Engineer: A lone tryptophan, on a helix near the end of the chain, marks this site on a bacterial type II toxin-antitoxin system toxin of the RelE/ParE family.

The target is: MIDTGQIYKGRKHAIHGLVVNGKCRIIDFIEGLEEPDKKKVIALLKRTADLGLPKNTEKFKSLKGSGLYEFKSYQVRILCFFDREKVIILTHGFIKKRDKTPKREITKAEKLMREYSVWRKKE

The starting nanobody is: QVQLQESGGGLVQAGGSLRLSCAASGRISSLYEVGWFRQAPGTEREFVAAIIVLTETTYYADSVKGRFTISIDKAKNTVYLQMNSLKPEDTAVYYCAAVRTITSRGPTYYWGQGTQVTVSS

Modelled complex:
Amino acid sequence: MIDTGQIYKGRKHAIHGLVVNGKCRIIDFIEGLEEPDKKKVIALLKRTADLGLPKNTEKFKSLKGSGLYEFKSYQVRILCFFDREKVIILTHGFIKKRDKTPKREITKAEKLMREYSVWRKKE
Amino acid sequence: QVQLQESGGGLVQAGGSLRLSCAASGRISSLYEVGWFRQAPGTEREFVAAIIVLTETTYYADSVKGRFTISIDKAKNTVYLQMNSLKPEDTAVYYCAAVRTITSRGPTYYWGQGTQVTVSS
């Protein structure tokens, strides 16, 4: 069963994570990061929610052709998409080991986005 | 189910300090927000302070700003309220409250049993 869980509500955006079978995996991912990385990721998400999307592509970029976006903080990557209510939905996070985002991660986020869209229509 | 246990209340003279603790059962990281409310006899329960668990963003009632500090120790599953420069008006039962991660089902609130704080003049 898919749902969303509110992570942080700022002035410009609300940040949500996907909840699958009662688990918000992005919260578990963030809490499992080493403290310096965790603090930087939290600061990036909070600033985005309060002040708006980062203009710096080293922090936030579009994955053209997919409807997905990517938050970037050192080696941490978080894929996301937007809901029409200015809600940013985080699909999952991973640690980048290569310069470009693995196609498997993009495919995973696209599948989750499609599942979210089906769930959203039933709501 | 989340169980919350307050401690650290007591009697203190005006101008003194107390530190309240709120221990949560289970992982505190599963909560969205933890906070403190207080209620004096014959009054409605009022908001004191809160902290968003993931971001550690803090909020305070105007009446306590600059005097009270809320903090969290995630490893100990505990939220603290440091109360400085206490006034007789701060006399109340202090309750810990928590909100689970907010989903499409809305928030779920949990309350502790309360701890008495008495500030003598």
């Amino acid at each position: 069963m898919i749902d969303t869980g509110q992570i942080y509500k700022g002035r410009k955006h609300a940040i949500h994570g996907l909840v699958v079978n009662g688990k918000c995996r992005i919260i578990d991912f963030i809490e499992g990061l080493e403290e310096p990385d965790k603090k930087k990721v939290i600061a990036l998400l909070k600033r985005t929610a309060d002040l708006g999307l980062p203009k710096n592509t080293e922090k936030f970029k579009s994955l053209k052709g997919s409807g997905l976006y990517e938050f970037k903080s050192y080696q941490v990557r978080i894929l996301c998409f937007f809901d029409r209510e200015k809600v940013i939905i985080l699909t999952h996070g991973f640690i980048k080991k290569r310069d470009k985002t693995p196609k498997r991660e993009i495919t995973k986020a696209e599948k989750l986005m499609r599942e979210y869209s089906v769930w959203r229509k039933k709501e | 189910q989340v169980q919350l246990q307050e401690s650290g209340g007591g009697l203190v003279q005006a101008g003194g300090s107390l530190r309240l603790s709120c221990a949560a059962s289970g992982r505190i990281s599963s909560l969205y927000e933890v906070g403190w409310f207080r209620q004096a006899p014959g009054t409605e329960r009022e908001f004191v302070a809160a902290i968003i668990v993931l971001t550690e963003t803090t909020y305070y009632a105007d009446s306590v700003k600059g005097r009270f500090t809320i903090s969290i120790d995630k490893a100990k599953n505990t939220v603290y309220l440091q109360m400085n420069s206490l006034k007789p008006e701060d006399t109340a039962v202090y309750y810990c409250a928590a909100v689970r991660t907010i989903t499409s089902r809305g928030p779920t609130y949990y309350w502790g049993q309360g701890t008495q704080v008495t500030v003598s003049s």

How do they meet?

Analyst: All structures and binding effects here are computed, and none is measured. Numbering is sequential along each chain, not an antibody scheme. The nanobody's CDR3 lies along the target's D3 to Q6 strand and reaches that tryptophan, W119. CDR1 touches Q6, I7 and E31, while CDR2 meets Y8 and the helical residues E31, I42 and K46. Framework K74 forms a salt bridge with the target's E31.

Engineer: Taking that as the baseline, what does the nanobody mutation I102W do in CDR3?

Analyst: It is predicted to diminish binding. I102 rests against the target's Q6, their backbones hydrogen-bonded. With tryptophan the complex cannot be placed reliably, perhaps because the ring is too bulky.

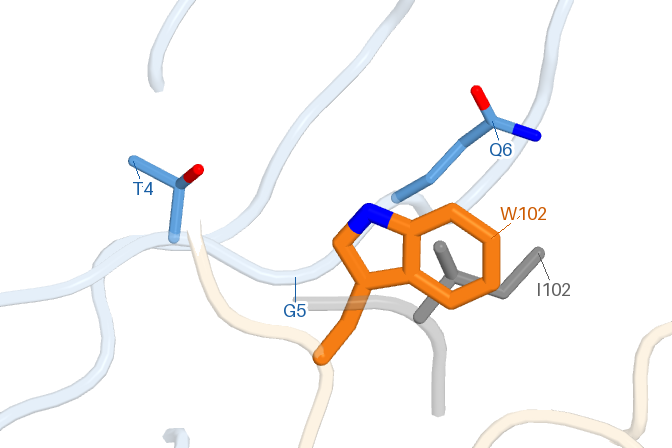
I102W beside target T4, G5 and Q6, with the old side chain gray, the new one orange and target residues blue. Each close-up shows one of several predicted models, with close polar atoms joined by dashes; the discussion ignores those that don't recur across predictions.

Engineer: What about Y32E/T57P, in CDR1 and CDR2?

Analyst: The predicted effect is negative. Y32 hydrogen-bonds to the target's Q6 and lies against Q6 and I7, while T57 grazes Y8 and K46. The mutant's position is uncertain. Losing the aromatic ring or constraining CDR2 could be responsible.

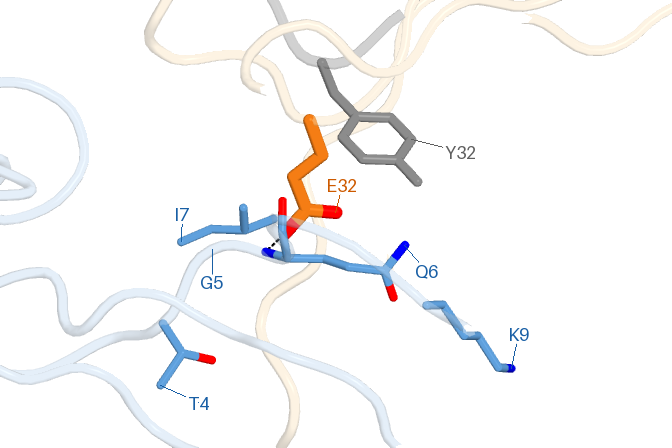
Y32E near target Q6 and I7.

Engineer: And Y32H/I102P?

Analyst: Predicted affinity increases greatly, and this becomes the baseline. H32 only brushes the target's Q6 and I27. Proline lacks an amide hydrogen, and position 102 gives up its backbone bond to Q6, nestling instead against G5, C24 and I27. The nanobody's T101 gains contact with target V19 and a hydrogen bond to the G22 backbone, and T55's backbone bonds to K46. A compact ring may seat CDR3 better, though neither mutation is isolated.

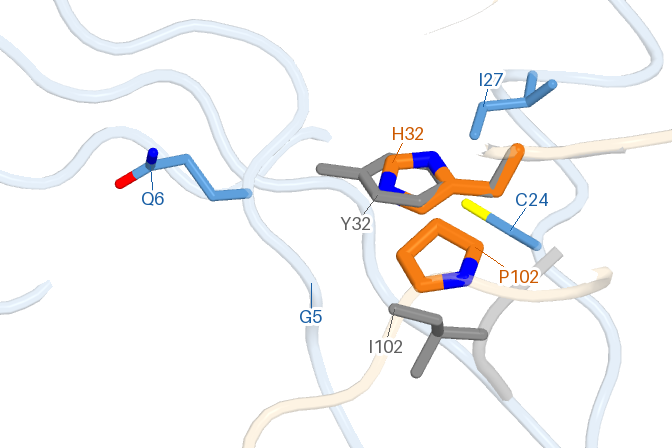
Y32H/I102P with target G5, Q6, C24 and I27, the old binder overlaid on the new pose.

Engineer: How does S104T fare in CDR3?

Analyst: Predicted affinity decreases. Threonine retains serine's hydrogen bonds to the target's D3 and adds packing there, but loses the backbone bond to T4. The nanobody's T101 leaves target V19, while T55 gains I7. Whether these small shifts explain the drop is unclear.

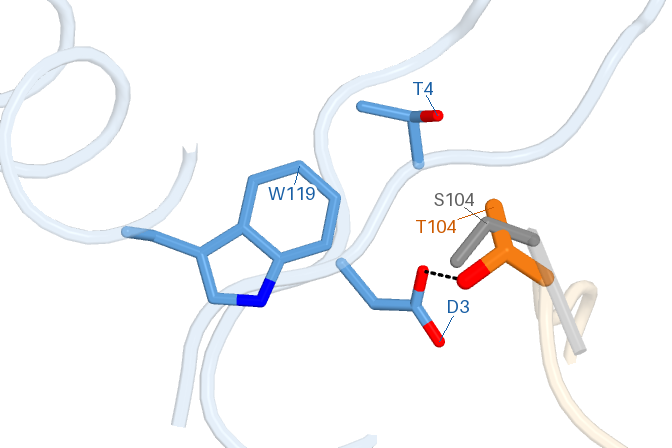
S104T beside target D3, T4 and W119.

Engineer: What comes of S29A/T103I, in CDR1 and CDR3?

Analyst: The predicted effect is strongly negative. S29 only skims the target's E31, but T103 hydrogen-bonds to D3, which an isoleucine side chain cannot do. That loss is a plausible cause, though no dependable structure emerges to check it.

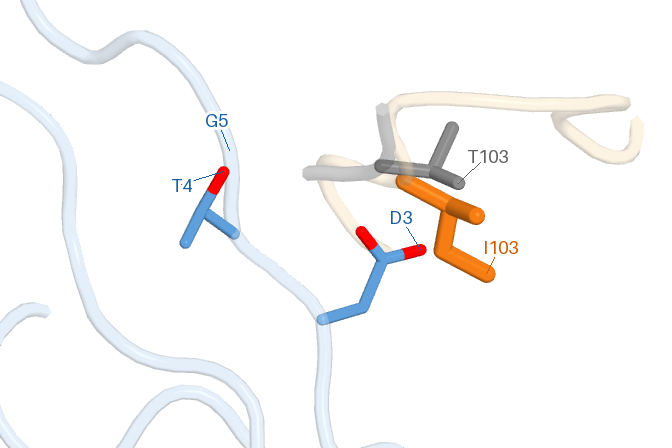
T103I near target D3, T4 and G5.

Engineer: And S29H/T103R at the same positions?

Analyst: This pair is predicted to diminish binding sharply. H29 settles against the target's E31, but R103, despite its complementary charge, loses the D3 hydrogen bond and merely brushes D3 and T4. The nanobody's T101 gains packing on target G22, while P102 loses C24. A short hydroxyl side chain may suit D3 best, although position 29 changes in both designs.

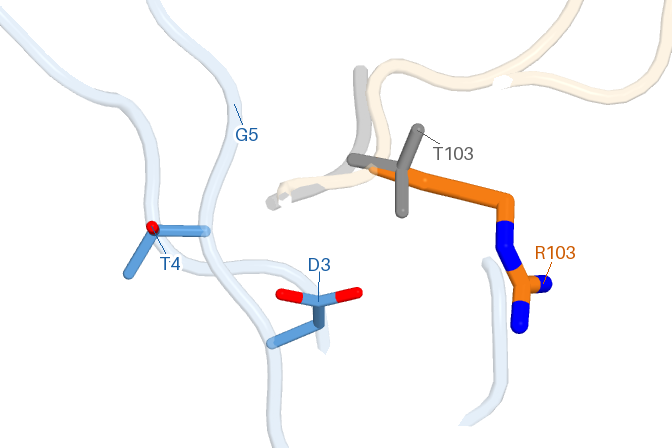
T103R near target D3, T4 and G5.

Engineer: What does T57A do in CDR2?

Analyst: It is predicted to boost binding and joins the baseline. Alanine still rests on the target's Y8. The nanobody's H32 and I52 now pack against target I7, though T55 loses its packing on K46. The smaller side chain may let the loops settle closer to the strand.

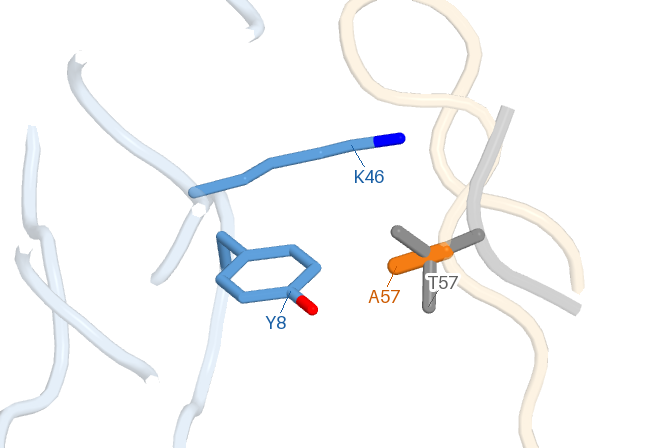
T57A with target Y8 and K46.

Engineer: How about L54F/P102G, in CDR2 and CDR3?

Analyst: Predicted affinity decreases steeply. L54 normally sits against the target's I30, E31 and I42, and P102 against G5, V19, C24 and I27. The mutant docks differently, with F54 grazing R114 and G102 skimming G65 to G67. Extra bulk at 54 or loss of the rigid ring at 102 could each dislodge it.

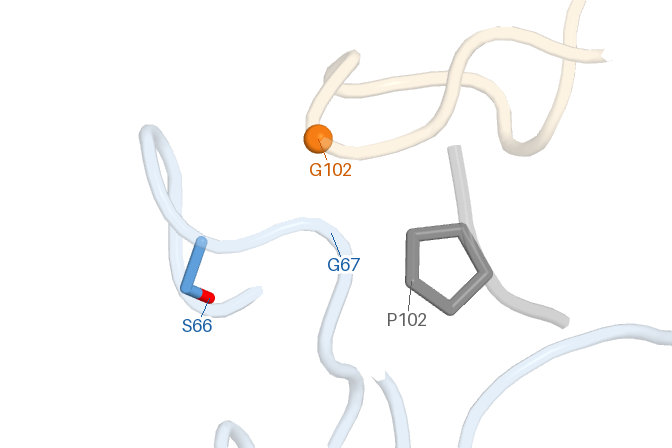
P102G near target S66 and G67, the old binder overlaid on the new pose.

Engineer: And L54I/T55R in CDR2?

Analyst: The predicted effect is heavily negative, with no trustworthy binding mode. T55 hydrogen-bonds to the target's I7 backbone, rests on Y8 and bonds through its own backbone to K46. Arginine may crowd that space or repel the lysine, and isoleucine's earlier branching may fit the helices less well than leucine.

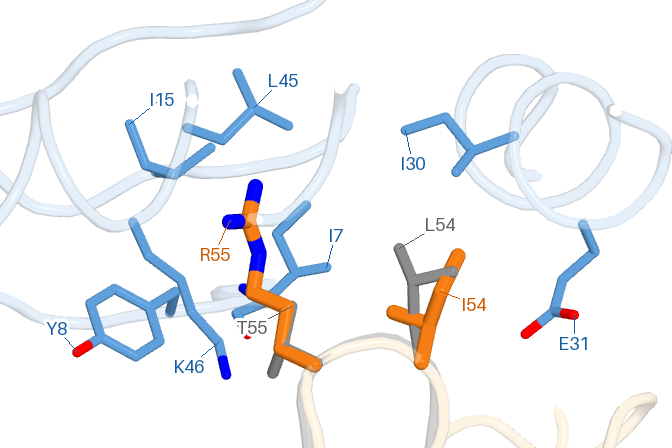
L54I/T55R near target I7, Y8, I30, E31 and K46, the variant overlaid on the earlier pose.

Engineer: What happens with S30R/H32Y in CDR1?

Analyst: Predicted affinity increases, and both mutations enter the baseline. The restored tyrosine trades histidine's contact with target I7 for packing on Q6 and a hydrogen bond to its backbone. Position 30 has no lasting contact before or after. Tyrosine offers the more visible explanation, but arginine may contribute.

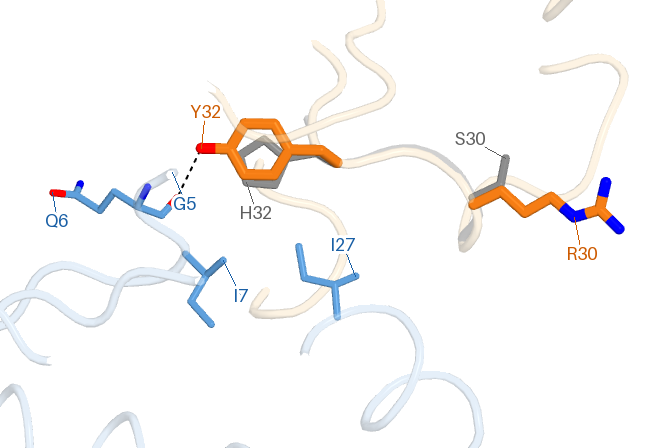
S30R/H32Y with target G5, Q6, I7 and I27.

Engineer: What of S104T/G106P in CDR3?

Analyst: Predicted binding is essentially unchanged, so the baseline stays. T104 keeps the hydrogen bonds to the target's D3 and T4 and adds packing on D3. Neither glycine nor proline at 106 engages the target consistently.

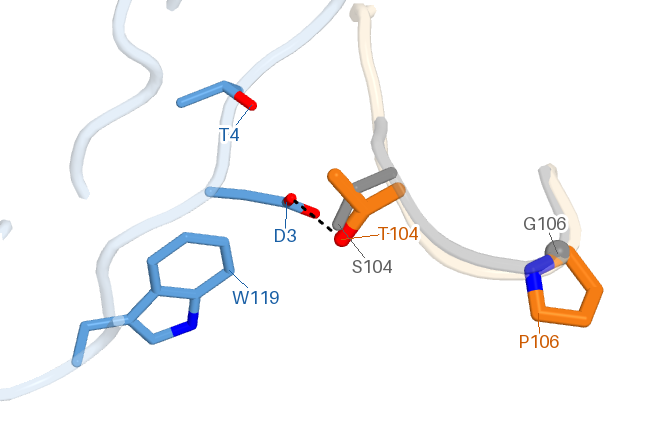
S104T/G106P with target D3, T4 and W119.

Engineer: And L54H/R105Y, in CDR2 and CDR3?

Analyst: The pair is predicted to diminish binding severely, and its placement is unresolved. R105 only brushes the target's D3 and W119, whereas L54 packs against the helices. A polar ring beside target I30 and I42 is the likelier problem, though the effects cannot be separated.

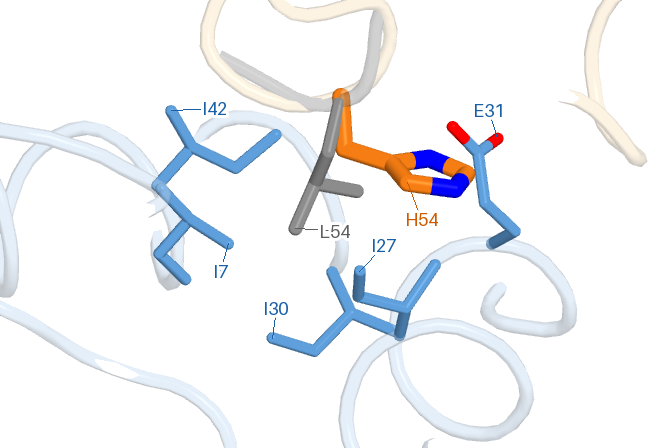
L54H near target I30, E31 and I42, the variant overlaid on the earlier pose.

Engineer: What does S104T alone do on this baseline?

Analyst: The predicted effect is neutral, and serine stays. As before, threonine holds the target's D3 but drops the backbone bond to T4, and T101 leaves V19. The nanobody's Y32 gains contact with target I27. Similar losses accompany the earlier decline, so they alone do not decide the outcome.

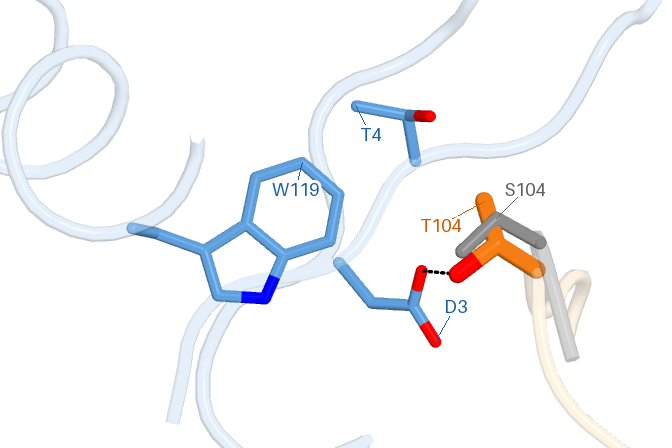
S104T with target D3, T4 and W119.

Engineer: How does L54K fare?

Analyst: Predicted affinity decreases drastically, and no reliable complex forms. This design isolates position 54. Lysine could in principle pair with the target's E31, but leucine's fit against I30 and I42 appears to matter more.

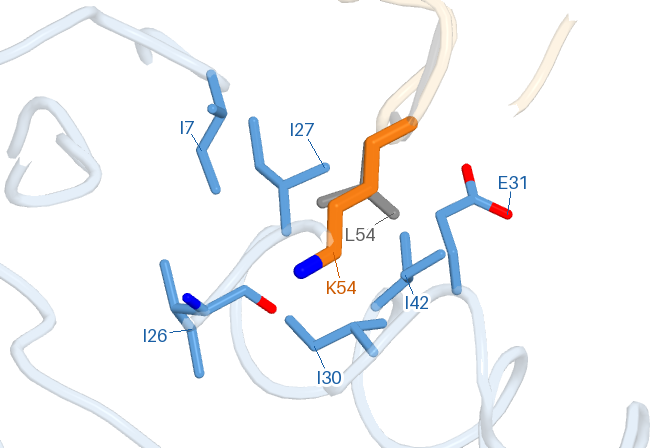
L54K near target I30, E31 and I42, the variant overlaid on the earlier pose.

Engineer: And Y59N/P102I, in CDR2 and CDR3?

Analyst: The predicted effect is strongly negative, with the docking uncertain. Y59 hydrogen-bonds to the target's Q6, which asparagine may be too short to reach. Isoleucine also removes the proline ring from beside G5, V19, C24 and I27. Either change could be responsible.

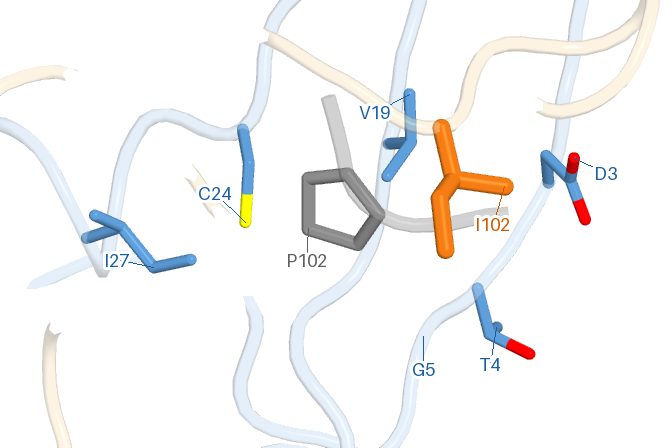
P102I near target G5, V19, C24 and I27, the variant overlaid on the earlier pose.

Engineer: Which design comes out best overall?

Analyst: The one carrying S30R/T57A/I102P, with Y32 restored. Its predicted binding is far stronger than the start's, and its interface is modelled with confidence.

Its sequence is: QVQLQESGGGLVQAGGSLRLSCAASGRISRLYEVGWFRQAPGTEREFVAAIIVLTEATYYADSVKGRFTISIDKAKNTVYLQMNSLKPEDTAVYYCAAVRTPTSRGPTYYWGQGTQVTVSS

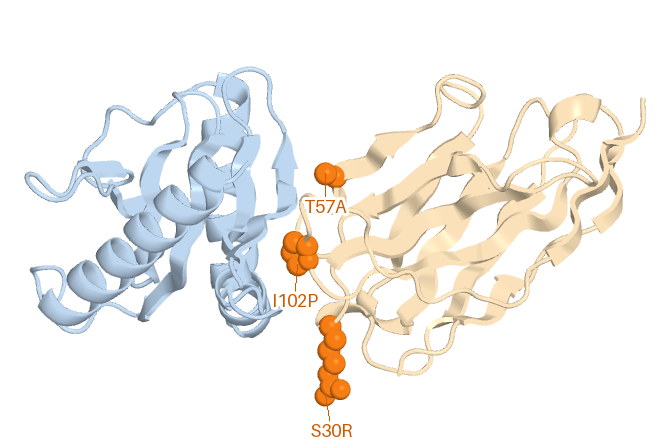
The final complex, with the target pale blue, the binder pale orange and side chains differing from the start as orange spheres.

Engineer: So what does this target want from a binder?

Analyst: The predictions favor compact side chains at two largely hydrophobic patches: the nanobody's L54 against target I30 and I42, and P102 against G5, V19, C24 and I27. Around them, they favor short hydroxyl residues: T103 and S104 for the target's D3, T101 for the G22 backbone and T55 for the I7 backbone. Nanobody tyrosines 32 and 59 bond to Q6, a small alanine at 57 suits Y8, and K74 pairs with E31.

They argue against lysine at 54 and tryptophan at 102, and show no gain from threonine at 104. With less certainty, because the mutations come in pairs, they also discourage other replacements of L54 or P102, glutamate at 32, arginine at 55, shortening Y59 and removing the hydroxyl at 103.